The surface this minibinder covered on galactose oxidase from Mucilaginibacter pedocola was a patch of β-strands bearing aliphatic and aromatic side chains, bordered by loops with charged residues. The target sequence may represent just one domain of the protein.

Target: MGGASPDVIKKDFWGYDPVTDKWTAKADFTGPVRAFSSPFVIASDGYVGLGTTTTSSADDFYKYDPAKNSWIKITPYGGDPRYDAVSFVIDGIAYVGTGNPGLKKDFWKYTPTKKP

Starting binder, 81 residues: QSRRQRFVDKFRLFIRGMTDPKLILRAVRAFVRTFLRSRLPKSKARRFRELSDALLGKASDDNPVSREELDAFLREVRALA

Structure prediction before any mutation:
Amino acid sequence: MGGASPDVIKKDFWGYDPVTDKWTAKADFTGPVRAFSSPFVIASDGYVGLGTTTTSSADDFYKYDPAKNSWIKITPYGGDPRYDAVSFVIDGIAYVGTGNPGLKKDFWKYTPTKKP
Amino acid sequence: QSRRQRFVDKFRLFIRGMTDPKLILRAVRAFVRTFLRSRLPKSKARRFRELSDALLGKASDDNPVSREELDAFLREVRALA
């Protein structure tokens, strides 16, 4: 995730390698530009969704596949669109909840699809 | 209200409805790992480690954290944050 101000996702996306101390450009985020999104990581895959655009709160989610260097749109959030929601990852399951507008308190979980 | 304080408050909401002690313990351990990744000043990091060790030092599936201990821990961490 990139951005000069916290909570803003710009389209460019960069990976940092702490061993080499280098940033490498990755595939641009394919979703709409947004602020206050909810990122999380499960295994090696990155996820980002929710947030606010210039016109509305978002409910879409995207997954970054580092092996393919590509983004795909995944199932949308199960709750109302929101920004500034928090995420927690426990045992490979993401829980995303709270946020605004309206001081929301609900959480929804996401289990990545793993094919046997 | 600081970013860390909001994170603590959101975690309190996350766990308020949990009743499974094993899931609660795993969630608390994940919270501690995430909070330690936030770059705390050394004195606050030392205090946080003292608090987390007191809460989790003997915790297990057979000796889970009590709700009272967890609430006290989160109150202390919020004040620290």
């Amino acid at each position: 995730m990139g951005g000069a101000s916290p909570d803003v996702i710009k389209k460019d996306f960069w990976g940092y390698d702490p061993v080499t101390d280098k940033w490498t450009a990755k595939a641009d985020f394919t979703g709409p530009v947004r602020a206050f999104s909810s990122p999380f990581v499960i295994a090696s895959d990155g996820y980002v969704g929710l947030g606010t655009t210039t016109t509305s709160s978002a409910d879409d989610f995207y997954k970054y596949d580092p092996a393919k260097n590509s983004w795909i749109k995944i199932t949308p959030y199960g709750g109302d669109p929101r920004y500034d929601a928090v995420s927690f990852v426990i045992d490979g399951i993401a829980y995303v909840g709270t946020g605004n507008p309206g001081l929301k308190k609900d959480f929804w979980k996401y289990t990545p699809t793993k094919k046997p | 209200q600081s970013r860390r304080q909001r994170f603590v408050d959101k975690f309190r909401l996350f766990i308020r409805g949990m009743t499974d002690p094993k899931l609660i313990l795993r969630a608390v351990r994940a919270f501690v790992r995430t909070f330690l990744r936030s770059r705390l000043p050394k004195s606050k990091a030392r205090r946080f480690r003292e608090l987390s060790d007191a809460l989790l030092g003997k915790a297990s599936d057979d000796n889970p954290v009590s709700r009272e201990e967890l609430d006290a821990f989160l109150r202390e961490v919020r004040a620290l944050a």

Every structure and every effect on binding described here came from computation, and none was measured.

In the starting model, the binder's first helix made most of the contacts. Its Phe7, Phe11 and Phe14 covered a hydrophobic patch formed by target Val86, Phe88, Ile90, Tyr95 and Phe107. Around this, binder Arg3, Lys10 and, from the second helix, Arg26 formed salt bridges with target Asp7, Asp84 and Asp91, respectively. A script chose the replacements, all in the binder, and each mutant was built on and compared with the best design so far, the template.

## Mutant 1: R26K/A30M/T34Q

All three replacements lay in the second helix. Arg26 paired with target Asp91, Ala30 grazed target Val89 and Ile90, and Thr34 had no lasting contact. Under this mutant, the predicted interaction with the target was strongly favoured, and it became the template.

Lys26 kept the salt bridge and also lay against target Ile90 and Asp91, Met30 reached target Phe88 and Ile90, and Gln34 stayed off the interface. The longer, flexible methionine plausibly covered hydrophobic surface that alanine had left open, though no replacement was tested alone.

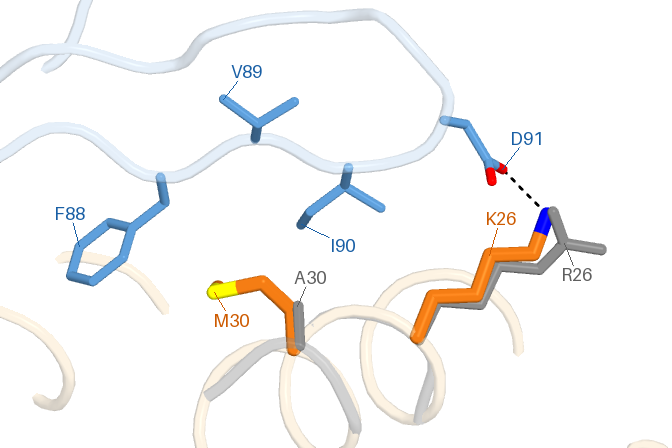
R26K and A30M beside target Phe88, Val89, Ile90 and Asp91, with old side chains in gray, new ones in orange and target residues in blue. The close-ups each come from a single predicted structure, whose polar contacts are dashed; the text counts only contacts that most of the models share.

## Mutant 2: F11M/F14K/K26L

Phe11 rested on target Phe88, Phe14 sat among target Phe88, Ile90, Tyr95 and Phe107, and Lys26 met target Ile90 and Asp91. Predicted affinity after these replacements was sharply reduced, and the template stood.

The binder could no longer be placed reliably, leaving no new contacts to inspect. A charge in the middle of the hydrophobic patch was my main suspect, but a second ring and a salt bridge had gone too.

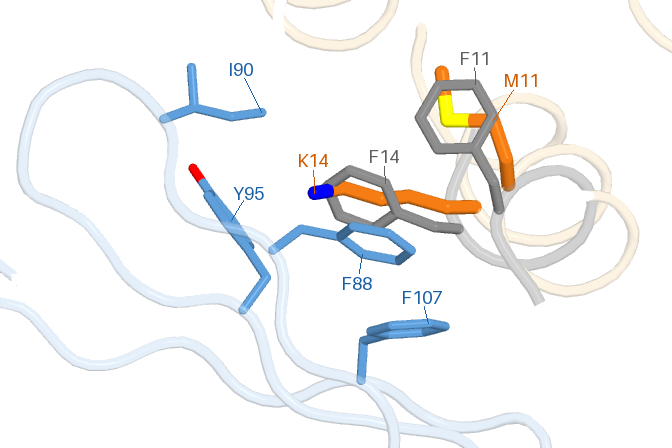
F14K and F11M, overlaid on the template's pose, with target Phe88, Ile90, Tyr95 and Phe107.

## Mutant 3: F7Y/I24Q

Phe7 lay across target Val86 and Phe88, while Ile24, in the second helix, made no consistent target contact. Carrying this pair, the modelled complex appeared far less stable than the template, and the mutant was dropped.

No dependable binding mode emerged. The added hydroxyl might have been hard to accommodate, or glutamine might have weakened the binder's own hydrophobic packing; this mutant could not distinguish the two.

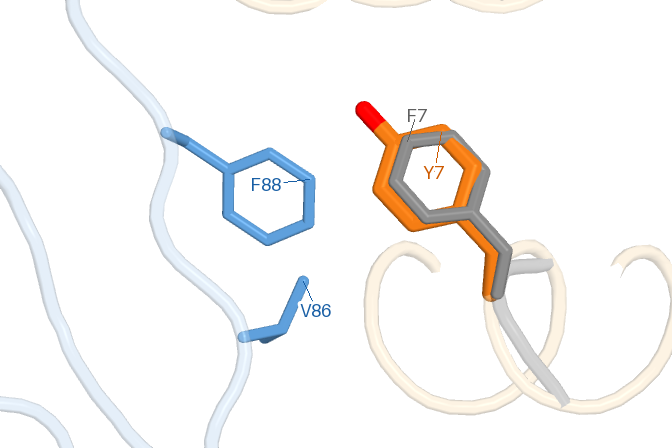
F7Y, superposed on the template's pose, with target Val86 and Phe88.

## Mutant 4: L13S/M30W

Leu13, in the first helix, leaned on target Lys105, and Met30 covered target Phe88 and Ile90. Swapped into the template, these replacements severely impaired predicted binding and were discarded.

The binder's position became uncertain. Serine would offer little nonpolar surface to the lysine's aliphatic stem, and a rigid indole may not have fitted where methionine could bend.

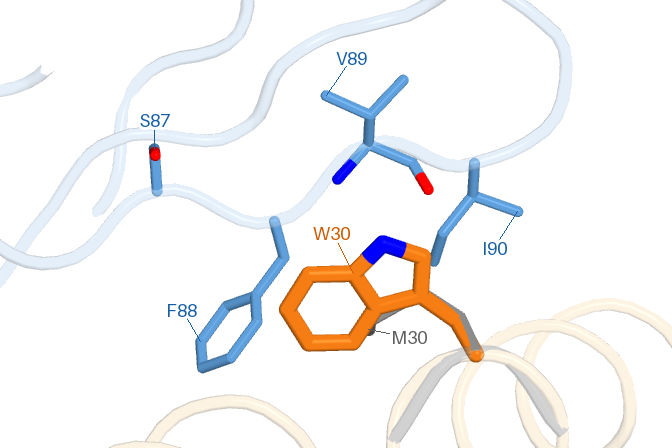
M30W, placed on the template's pose, with target Ser87, Phe88, Val89 and Ile90.

## Mutant 5: F7I/F11R/K26F

Phe7 and Phe11 shared target Phe88, with Phe7 also touching target Val86, and Lys26 bridged to target Asp91. In this mutant the computed interaction was heavily disfavoured, so the template was kept.

The model gave no trustworthy arrangement. I suspected the combined cost of removing two rings from target Phe88, bringing a charge next to it and leaving target Asp91 without its partner.

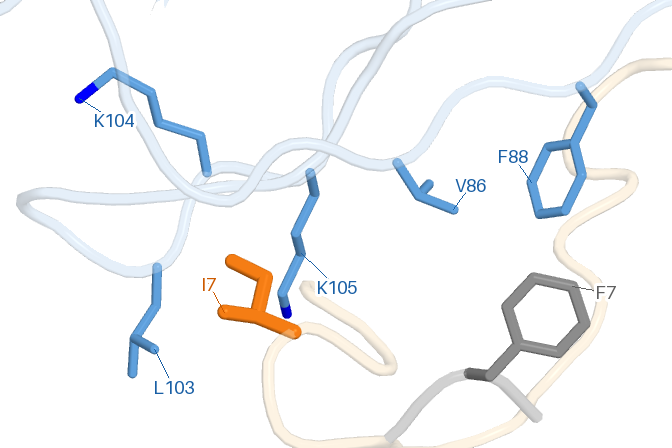
F7I, overlaid on the template's pose, with target Val86, Phe88, Leu103, Lys104 and Lys105.

## Mutant 6: K10P/L13R

Lys10 held target Asp84 through both a salt bridge and a hydrogen bond to its backbone, while lying along target Val86 and Thr98. Leu13 touched target Lys105. Expected affinity fell steeply, and neither replacement was retained.

No clear docking remained. Proline could not supply lysine's polar contacts and probably distorted the helix, while arginine would have faced a like charge on target Lys105.

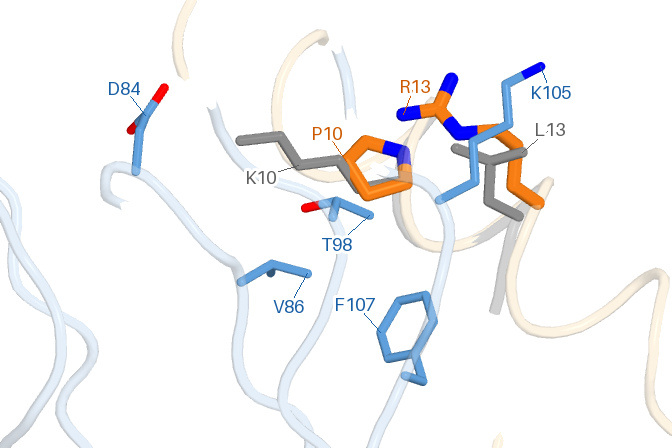
K10P and L13R, set on the template's pose, with target Asp84, Val86, Thr98, Lys105 and Phe107.

## Mutant 7: F7V/L13K/A27N

Phe7 contacted target Val86 and Phe88, Leu13 met target Lys105, and Ala27, in the second helix, just reached target Ile90. With all three replaced, the predicted complex looked much less stable than the template, which stayed.

The binding geometry was unresolved. A shorter side chain at position 7, a lysine facing a lysine, and a polar amide beside target Ile90 could each have contributed.

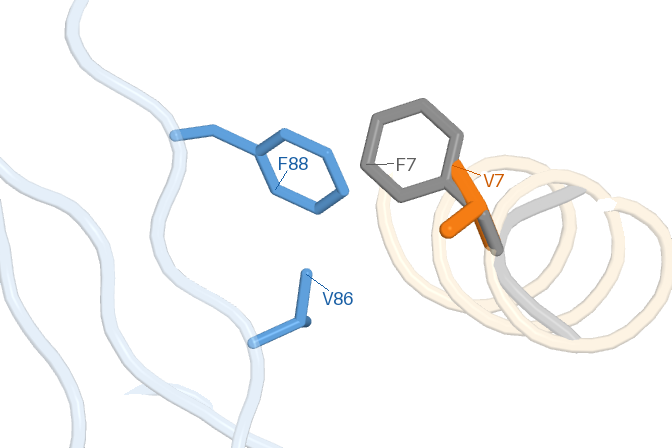
F7V, superposed on the template's pose, with target Val86 and Phe88.

## Mutant 8: K10E/A27G

Lys10 was the partner of target Asp84, and Ala27 sat at the fringe of target Ile90. Introduced into the template, this pair greatly weakened modelled binding and was set aside.

There was again no reliable placement. Charge reversal probably turned attraction to the aspartate into repulsion, and glycine may also have loosened the second helix.

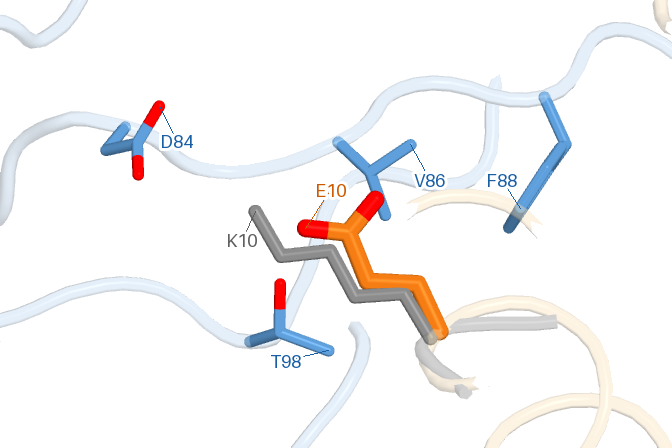
K10E, overlaid on the template's pose, with target Asp84, Val86, Phe88 and Thr98.

## Mutant 9: L13M/L23I

Leu13 lay against target Lys105, and Leu23, in the second helix, against target Ile90. Under these conservative replacements, interaction was predicted to be disfavoured, and the template remained.

Met13 preserved the lysine contact, but Ile23 only skimmed target Ile90 and Asp91. Binder Met18 gained contact with target Tyr95, while binder Lys26 came away from target Ile90. Thinner coverage of that isoleucine seemed the likeliest cost.

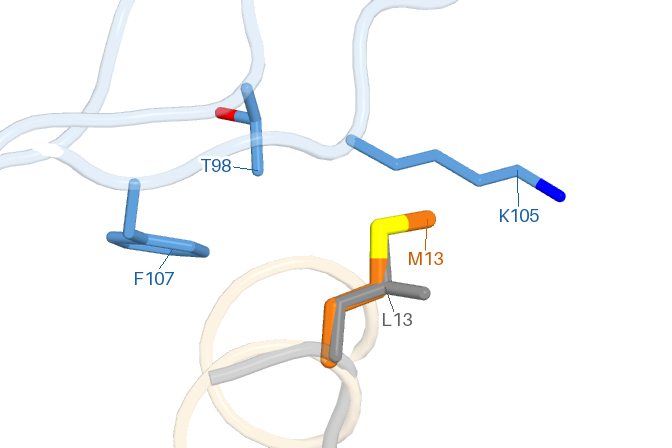
L13M with target Thr98, Lys105 and Phe107.

## Mutant 10: F7Y/L13V

Phe7 covered target Val86 and Phe88, and Leu13 touched only target Lys105. Predicted affinity after this pair improved, and the mutant became the template.

Tyr7 kept both of the ring's contacts, and Val13 met target Thr98 as well as Lys105. That added contact may have explained the gain, although the two replacements were not separated. Since tyrosine was acceptable here, I24Q became the likelier cause of the loss in mutant 3.

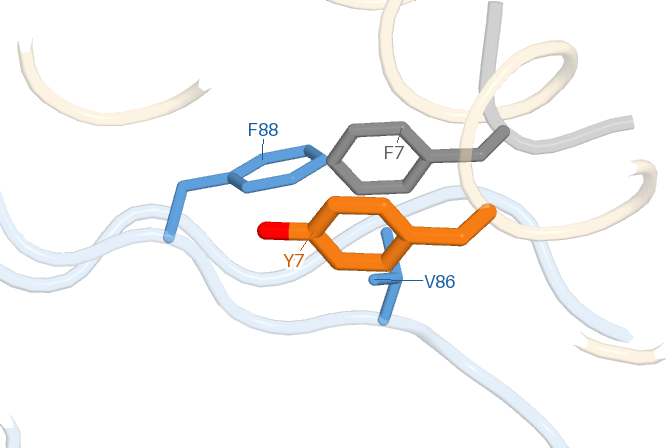
F7Y with target Val86 and Phe88.

## Mutant 11: Y7Q/K10R/F14W

Tyr7 rested on target Val86 and Phe88, Lys10 engaged target Asp84, and Phe14 occupied the centre of the hydrophobic patch. Carrying these replacements, the computed complex appeared far less stable than the template, and none was kept.

The model settled on no convincing orientation. Arginine and tryptophan preserved charge and aromaticity but may have been the wrong shapes, and glutamine removed a ring from the patch.

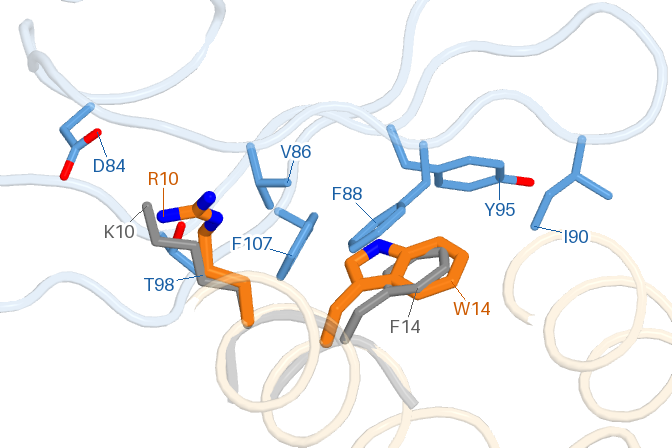
F14W and K10R, placed on the template's pose, with target Asp84, Val86, Phe88, Ile90, Tyr95, Thr98 and Phe107.

## Mutant 12: L23I/R37T

In this template Leu23 only brushed target Ile90 and Tyr95, and Arg37, further along the second helix, had no persistent contact. Swapping in the pair badly impaired predicted binding, so the template held.

The binder shifted. Ile23 lost regular contact with the target, Thr37 grazed target Met1, and binder Met18 settled on target Tyr95. Both mutants containing Ile23 had fared worse, suggesting that its β-branched shape reached this surface poorly, though it was never tried alone.

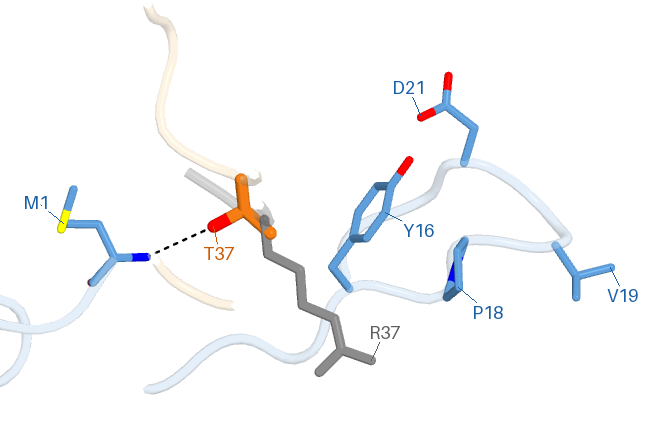
R37T with target Met1, Tyr16, Pro18, Val19 and Asp21.

## Mutant 13: R33I/R39M

Arg33, in the second helix, had no stable partner on the target, and Arg39, in a loop, made glancing contact with target Asp21. The predicted interaction was essentially unaffected, and the template was not changed.

Neither new side chain engaged the target, consistent with both positions lying outside the working interface.

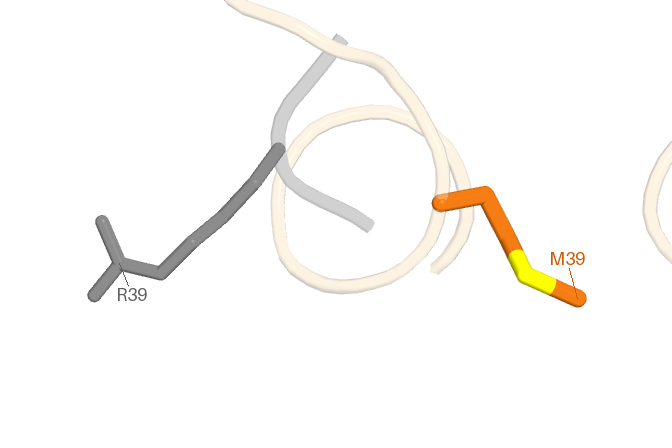
R39M, with the template laid onto the mutant's pose and no target residue near enough to draw.

## Mutant 14: M18I/L23Y

Met18, in the loop after the first helix, lightly touched target Ile90, and Leu23 skimmed target Ile90 and Tyr95. Computed affinity was greatly reduced, and the pair was rejected.

No reliable complex was available, and the slight original contacts did not explain so large a loss. Isoleucine may have strained the loop, or the tyrosine hydroxyl may have been buried without a partner.

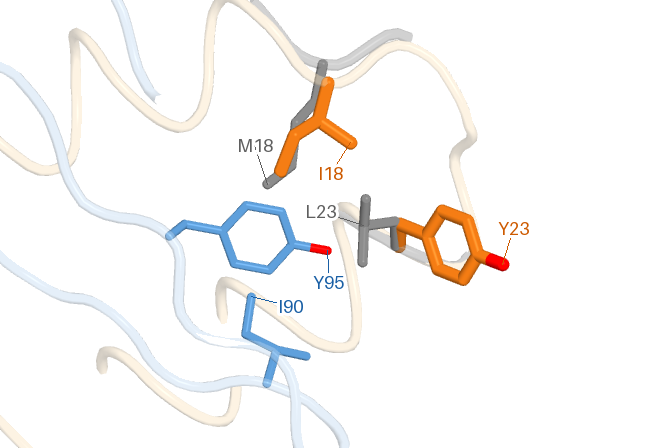
L23Y and M18I, overlaid on the template's pose, with target Ile90 and Tyr95.

## Mutant 15: M18A/M30S

Met18 was marginally in contact with target Ile90, whereas Met30 lay on target Phe88 and Ile90. With both shortened, the modelled complex looked much less stable than the template, which was retained.

Ser30 hydrogen-bonded to the backbone of target Val89, and the binder moved. Its Leu23 met target Tyr95 and its Ala27 met target Ile90, which binder Lys26 no longer lay against. These new contacts apparently could not make up for the methionine's nonpolar cover, though the loop replacement may also have mattered.

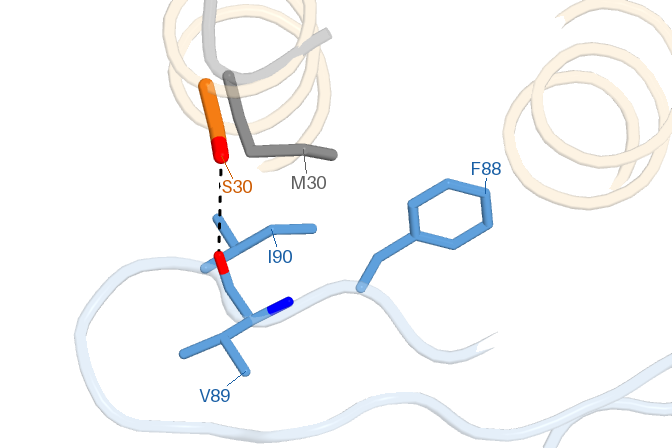
M30S with target Phe88, Val89 and Ile90.

## Mutant 16: Y7V/R37K

Tyr7 spanned target Val86 and Phe88, and Arg37 had no regular partner on the target. Put into the template, these replacements weakened predicted binding and were not carried forward.

Neither Val7 nor Lys37 made a sustained contact, so valine was probably too short to stand in for the ring. The binder could still be placed, which suggested that the larger loss in mutant 7 involved more than its valine.

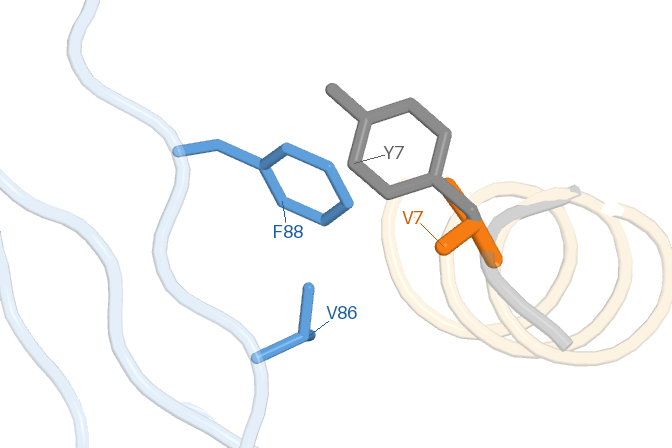
Y7V with target Val86 and Phe88.

## Mutant 17: G17Q/L23F

Gly17, at the end of the first helix, made no lasting contact, and Leu23 only just reached target Ile90 and Tyr95. Under this mutant, interaction was predicted to be favoured, and it became the template.

Gln17 hydrogen-bonded to the backbone of target Lys105, and Phe23 settled against target Ile90 and Tyr95. The binder shifted, and its Lys26 left target Ile90 while keeping the salt bridge. Phenylalanine plausibly offered more reach than leucine or isoleucine without tyrosine's hydroxyl, but the new hydrogen bond could equally have produced the gain.

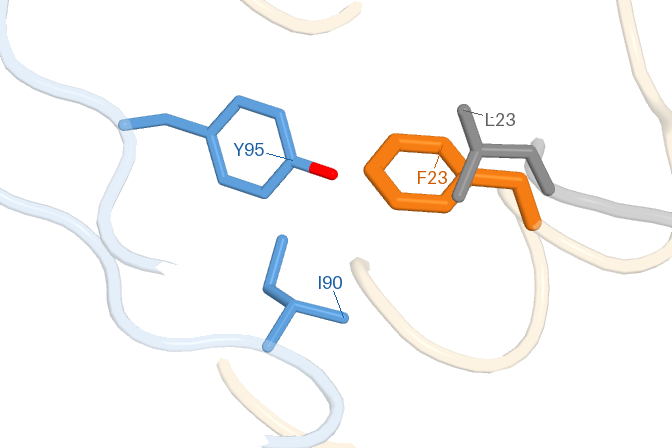
L23F with target Ile90 and Tyr95.

## What the predictions favoured

The best design was mutant 17, which carried R26K/A30M/T34Q, F7Y/L13V and G17Q/L23F. Its interface was modelled with confidence, and its predicted binding was far better than that of the start.

Final binder: QSRRQRYVDKFRVFIRQMTDPKFILKAVRMFVRQFLRSRLPKSKARRFRELSDALLGKASDDNPVSREELDAFLREVRALA

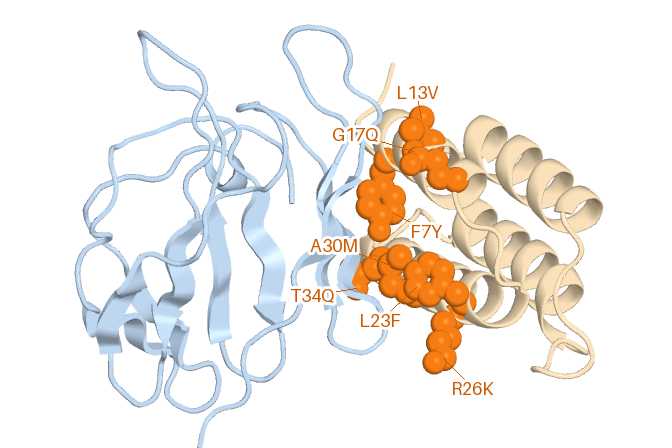
The whole final complex, with the target in pale blue, the binder in pale orange and side chains that differ from the start as orange spheres.

The predictions favoured broad nonpolar coverage of the strands around target Phe88 and Ile90 from both helices. On the binder this meant an aromatic ring at position 7, phenylalanines at 11, 14 and 23, and a flexible methionine at 30. At the rim they favoured a compact hydrophobic residue at 13 and a glutamine at 17 within reach of the backbone of target Lys105, with binder Arg3, Lys10 and Lys26 facing target Asp7, Asp84 and Asp91.

Because replacements always came in groups, the things to avoid were also inferences. The predictions went against designs with a charge at binder position 11 or 14, a positive residue at 13, proline or glutamate at 10, a nonaromatic residue at 7, isoleucine or tyrosine at 23, or a very small or very bulky residue at 30. They also suggested keeping Ile24 hydrophobic, perhaps for the sake of the binder's own fold.